# Designing a minibinder for a Kelch-like protein

The target is a Kelch-like protein from Desmophyllum pertusum.

Target sequence: MVTVVRGQIYAIEFNTSTEESTISRYNVELCSWETVLTSHQGCRVESCVVTAGNHLYVFGGKPPQASEYVAKAERFDTLENKWEEIADMQQARGCACGVATQGKIFVARGRKENIFLPQTCEMYNVSTNDGNLLEA

Starting binder sequence: SLKSMIKEMMKAMLEEIDSMSDLKDNPDVKEAYKYIKKAKKNDDEDDDKTLDKLMSHAKKLQRTKQIKELQ

A model of the two together, with the target as the first chain:
Amino acid sequence: MVTVVRGQIYAIEFNTSTEESTISRYNVELCSWETVLTSHQGCRVESCVVTAGNHLYVFGGKPPQASEYVAKAERFDTLENKWEEIADMQQARGCACGVATQGKIFVARGRKENIFLPQTCEMYNVSTNDGNLLEA
Amino acid sequence: SLKSMIKEMMKAMLEEIDSMSDLKDNPDVKEAYKYIKKAKKNDDEDDDKTLDKLMSHAKKLQRTKQIKELQ
Repeated sequence: MVTVVRGQIYAIEFNTSTEESTISRYNVELCSWETVLTSHQGCRVESCVVTAGNHLYVFGGKPPQASEYVAKAERFDTLENKWEEIADMQQARGCACGVATQGKIFVARGRKENIFLPQTCEMYNVSTNDGNLLEA
Repeated sequence: SLKSMIKEMMKAMLEEIDSMSDLKDNPDVKEAYKYIKKAKKNDDEDDDKTLDKLMSHAKKLQRTKQIKELQ
């Protein structure tokens, strides 16, 4: 996944063999990607990845060797180059959609394997580090 | 309600974009404004369709913001 943080192009990749995430930043002058951090943290396939502020957020998905989606959430601090665990989602989700605005992150839909999650959206509040389940 | 919260989310994104120069004529921004005006008046629309449409618009606005950030 490719995104923008502070006017710079970042990528996050998941290696299922090593169970590692790699954060990279694009160097325009060299026309190449530079590794920022490779870590076992944040490595979840089918996760919802959202950029907000100076962070890359990873909501849900599943570890490469796991069979079930998780509610776990983590964020990567692009200023300190560190992973941090944040509050779990209210529901385990894979393939969810995420958007961020004004210090809030909305994570919507997704599924748990063959079980369709009904119309749900969760709002994560960055300042309070908590989330609320929103239902129709 | 879910619709109310998602409508407020979309409004917040449009406010962020309004603070950025030269985006008021962007087609995705225009379509998002049209949609939120319609959705604000119509509460009987199918909730699944409303959520999907709002998230689709929100993702386009997020991309528009990111592209502007590179400039």

All structures and binding effects described here are computed, not measured.

## The outer ends of the interface

Problem 1. Suppose the binder carries Q66M. Does it become a poorer binder of the target?

Solution. No, it is predicted to be about as good as before. Binder Gln66, in helix 3, hydrogen-bonds to target Thr3 and rests against Val4. Methionine gives up the bond but lies against both residues, so nonpolar contact may make up the difference. The starting design remains the parent sequence, the best so far and the basis for the next step.

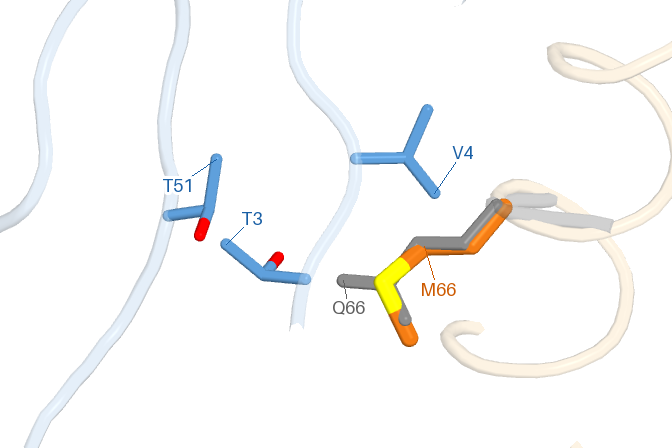
Q66M beside target Thr3, Val4 and Thr51, with the old side chain gray, the new one orange and target residues blue. These views use one predicted model apiece and draw its polar contacts as dashes; only those that persist from model to model count as bonds in the text.

Problem 2. How does L2M alter the interaction between binder and target?

Solution. It leaves the predicted strength essentially unaltered. At the start of helix 1, binder Leu2 touches target Gln119, Leu134, Glu135 and Ala136. Methionine keeps Gln119 and Ala136 and trades the others for Thr120 and Cys121, apparently an even exchange. Leucine stays.

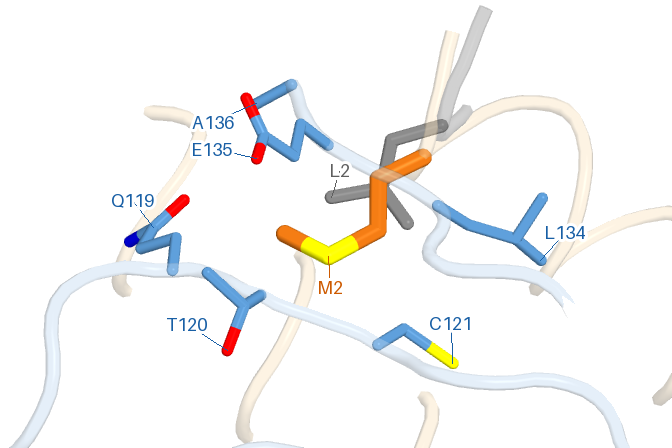
L2M with target Gln119, Thr120, Cys121 and Leu134 to Ala136.

## Along helix 3

Problem 3. What does K49F do to the binder's affinity?

Solution. It raises the predicted affinity. Neither lysine nor phenylalanine at binder position 49 keeps a steady contact with the target. Elsewhere, binder Asp52 settles against target Arg109, while binder Asp48 loses its hydrogen bond to target Gln119 and binder Gln62 loosens from target Val99 and Ala100. These shifts do not clearly explain the gain. K49F joins the parent sequence.

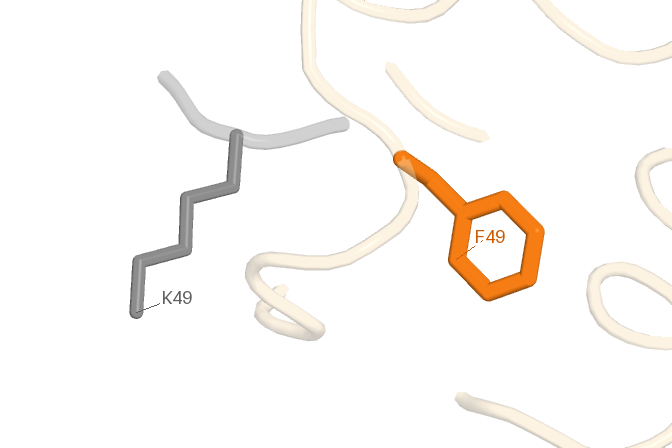
K49F, with the old binder laid onto the new pose and no target residue close enough to draw.

Problem 4. Does the binder bind better or worse after E69Y?

Solution. Worse, by prediction. Binder Glu69 lies against target Val4, whereas the tyrosine variant cannot be placed reliably on the target. The bulky ring may fit poorly at this edge. Glutamate stays.

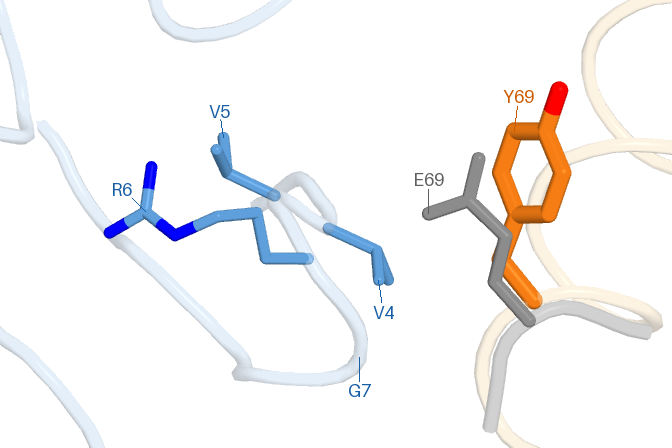
E69Y near target Val4, Val5, Arg6 and Gly7.

## Around target Val99, Thr101 and Gln102

Problem 5. I need a binder at least as good as the parent sequence. Does A12S clear that bar?

Solution. Yes, it is predicted to match it. Binder Ala12 touches target Gln102 and hydrogen-bonds to it through its own backbone. Serine keeps that bond and adds side-chain bonds to target Thr101 and Gln102. Binder Met13 and Gln62 regain contacts, but binder Leu70 loses target Ile9. The new bonds may only repay the cost of taking a hydroxyl out of water. A12S is not carried forward.

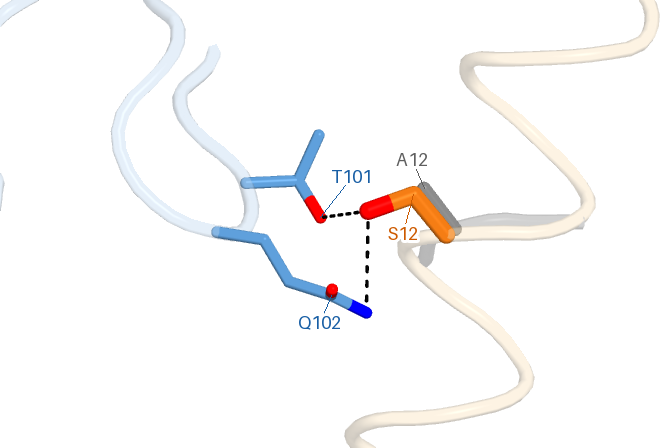
A12S beside target Thr101 and Gln102.

Problem 6. Are L2M, M9A and Q62W together tolerated without loss of affinity?

Solution. No, predicted affinity falls sharply. In the parent sequence, Leu2 touches target Ala136, Met9 meets target Phe106, and Gln62 grazes target Val99 and Ala100. The variant has no dependable bound arrangement. L2M alone is neutral in step 2, which casts suspicion on a gap left by alanine or crowding by tryptophan, but their effects cannot be separated. All three are dropped.

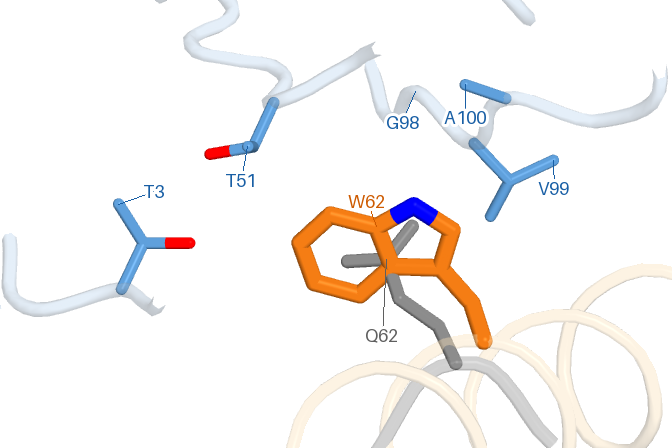
Q62W, with the variant laid onto the earlier pose, near target Thr3, Thr51 and Gly98 to Ala100.

Problem 7. Suppose M13G is present. Is the result a poorer binder?

Solution. Yes, a far poorer one in the prediction. Binder Met13 rests on target Thr101, and with glycine the binder's placement becomes uncertain. Glycine removes the side chain and tends to destabilize helices, and either effect could matter. Methionine stays.

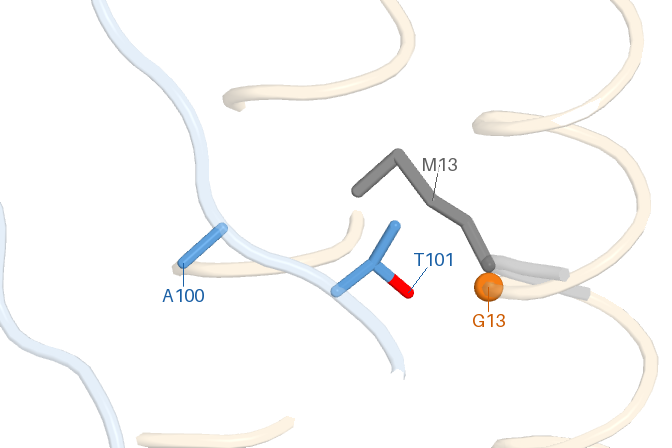
M13G beside target Ala100 and Thr101.

Problem 8. How do M13T, K59F and Q66L together alter the interaction?

Solution. The predicted interaction is greatly diminished. Beforehand, binder Met13 touches target Thr101, binder Lys59 brushes target Cys97 and Val99, and binder Gln66 hydrogen-bonds to target Thr3. Afterward, no convincing complex emerges. Harm from losing Met13 would agree with step 7, and threonine suits helices poorly, but no single replacement can be blamed. None is kept.

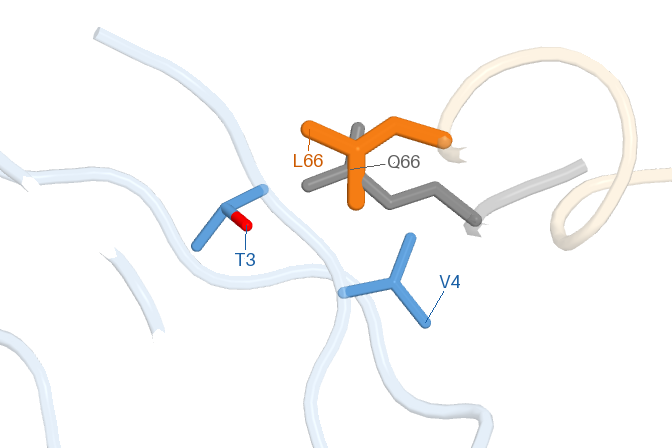
Q66L beside target Thr3 and Val4.

## Lysines on the two helices

Problem 9. What does K11E do to affinity for the target?

Solution. Nothing meaningful; predicted affinity holds steady. Binder position 11, in helix 1, makes no lasting target contact with either side chain, which probably explains why its charge can be reversed. The parent sequence is unchanged.

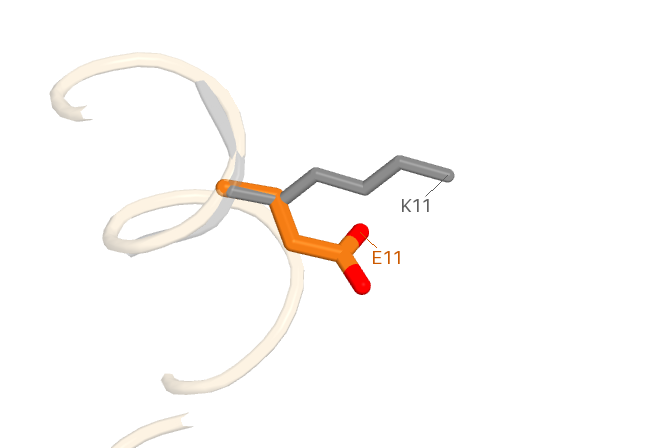
K11E, with no target residue near enough to draw.

Problem 10. Is binding better or worse after K59Y?

Solution. Neither, it is expected to be similar. Binder Lys59 only skims target Cys97 and Val99, and tyrosine only skims Val99, so the ring seems to find little to hold. Binder Gln62 recovers contact with target Val99 and the Ala100 backbone, without evident benefit. Lysine stays.

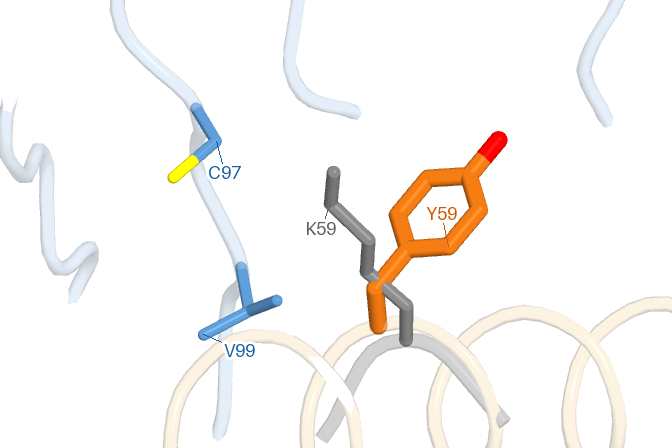
K59Y near target Cys97 and Val99.

## Helix 1 opposite target Phe106 and Gln102

Problem 11. I need to at least match the parent sequence. Does M9R manage that?

Solution. No, it is predicted to fall far short. Binder Met9 lies against target Phe106, and the arginine variant finds no trustworthy fit. Burying a charge against this nonpolar surface is probably costly. The replacement is discarded.

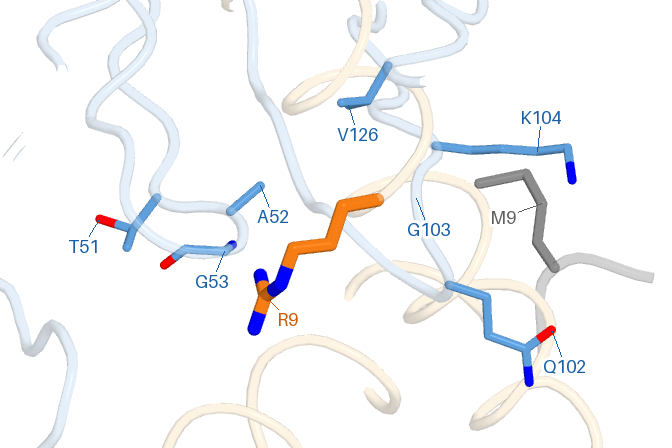
M9R, with the variant laid onto the earlier pose, and target residues including Thr51, Gln102, Lys104 and Val126.

Problem 12. Is E15R tolerated without loss of affinity?

Solution. No, computed affinity is lost. Binder Glu15 hydrogen-bonds to target Gln102, which arginine hardly touches. Neighbouring binder Glu16 also loses contacts with target Thr101 and Gln102, although binder Gln62 regains its bond to the target Ala100 backbone. The longer, positive side chain may unsettle this polar edge. Glutamate stays.

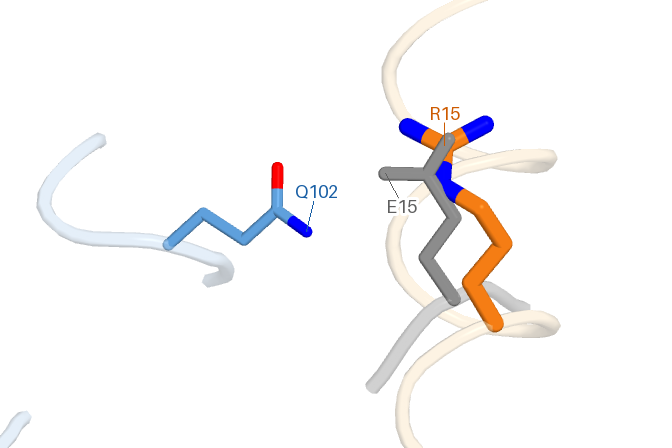
E15R beside target Gln102.

Problem 13. Suppose the binder carries M9F. Does it become a poorer binder?

Solution. No, it is predicted to be a far better one. Where binder Met9 touches only target Phe106, phenylalanine reaches Val99, Thr101 and Phe106. A rigid aromatic ring plausibly covers this largely nonpolar patch more fully. Binder Met5, Glu15 and Asp48 gain contact with target Met123, Gln102 and Gln119 respectively, while binder Ala12 and Met13 lose theirs with target Gln102 and Thr101. M9F enters the parent sequence.

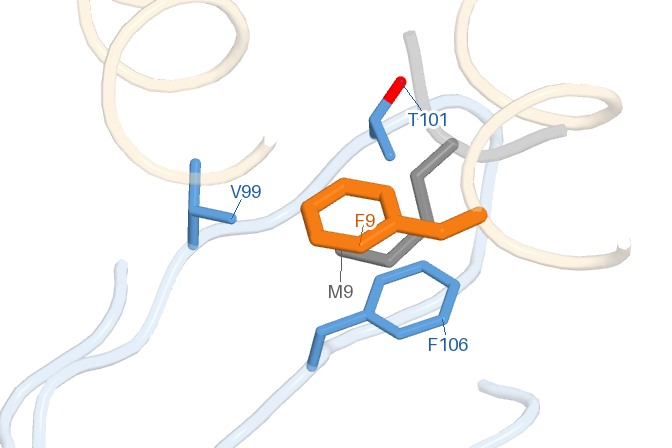
M9F with target Val99, Thr101 and Phe106.

Problem 14. How does E15Q alter the interaction with the target?

Solution. The modelled interaction is much weaker. Binder Glu15 now rests against target Gln102, and glutamine scarcely reaches it. Binder Phe9 and Ala12 gain contacts, but binder Glu16 loses its bond to the target Gln102 backbone, and binder Met5 and Asp48 part from target Cys121 and Gln119. Together with step 12, this suggests that the negative charge matters, though the contacts do not explain so large a loss. Glutamate stays.

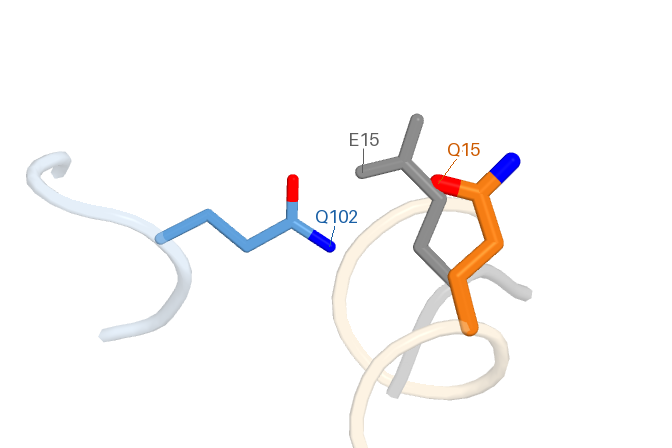
E15Q beside target Gln102, with the old binder laid onto the new pose.

## The target's strands and flanking loops

Problem 15. What do A12L, A58G and Q62N together do to affinity?

Solution. They raise it, according to the prediction. Binder Ala12 touches target Phe106, while leucine spreads across Gln102, Lys104 and Phe106 and bonds to Thr101 through its backbone. Binder Gly58 retains little of alanine's contact with target Val99. At binder position 62, the hydrogen bond moves from the backbone of target Thr51 to that of Ala100. Binder Glu16 also gains a bond to target Gln102, and binder Leu51 meets target Ala108. Leucine's wider coverage may help, but none of the replacements is tested alone. All three join the parent sequence.

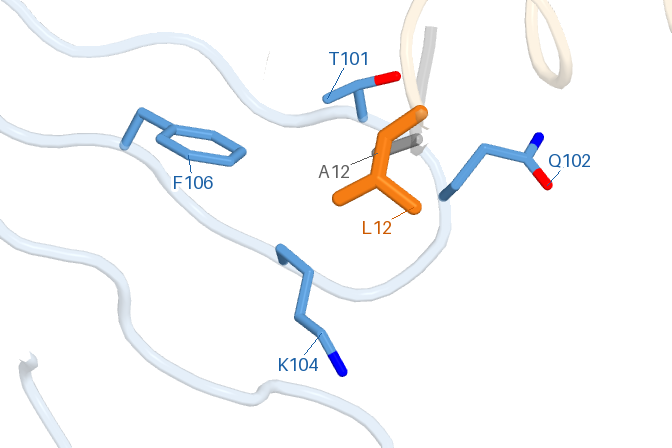
A12L with target Thr101, Gln102, Lys104 and Phe106.

Problem 16. Does the binder bind better or worse after L2Q, E15D and E16R?

Solution. Far worse, as computed. In the parent sequence, Leu2 grazes target Gln119 and Cys121, while Glu15 and Glu16 both touch target Gln102, Glu16 with a hydrogen bond. The variant's position on the target is unresolved. Shortening one acidic side chain and reversing the other's charge may disrupt that edge, although L2Q could contribute. The parent sequence is kept.

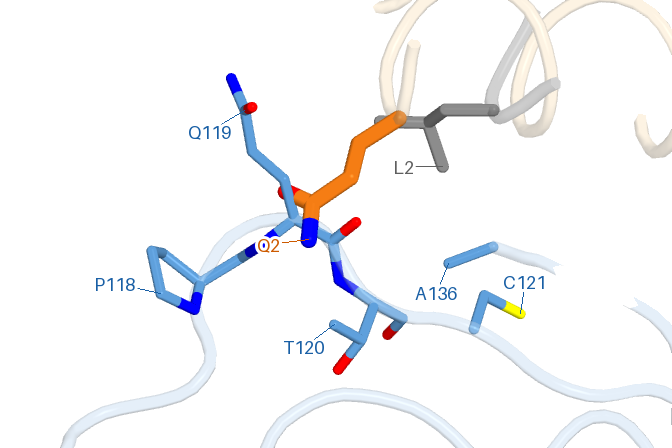
L2Q, with the variant laid onto the earlier pose, near target Pro118 to Cys121 and Ala136.

## The whole interface

The best design carries M9F, A12L, K49F, A58G and Q62N. It is predicted to bind far better than the starting design, and its interface is modelled with confidence.

Final binder sequence: SLKSMIKEFMKLMLEEIDSMSDLKDNPDVKEAYKYIKKAKKNDDEDDDFTLDKLMSHGKKLNRTKQIKELQ

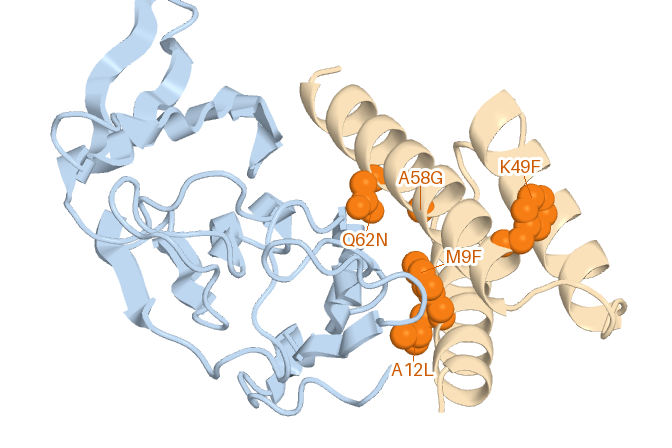
The final complex, with the target pale blue, the binder pale orange and side chains that differ from the start as orange spheres.

The predictions favor a nonpolar core over the target's strands. The clearest preference is for phenylalanine at binder position 9, against target Val99, Thr101 and Phe106. Binder Met5, Leu51 and Met55, never varied here, extend the core toward target Cys97, Ala108, Cys121 and Met123. Binder Leu12, Gly58 and Asn62 are favored as a set, and Phe49 helps without steady target contact.

Around that core, the predictions favor glutamate at binder position 15 beside target Gln102. The best design also keeps Glu16 there, Asp52 in a salt bridge with target Arg109, and Glu69 bonded to the backbone of target Arg6 and Gly7. Binder positions 2, 11, 59 and 66 each accept the one replacement tried there alone.

The predictions argue against arginine at binder position 9, glycine at 13, glutamine or arginine at 15, and tyrosine at 69.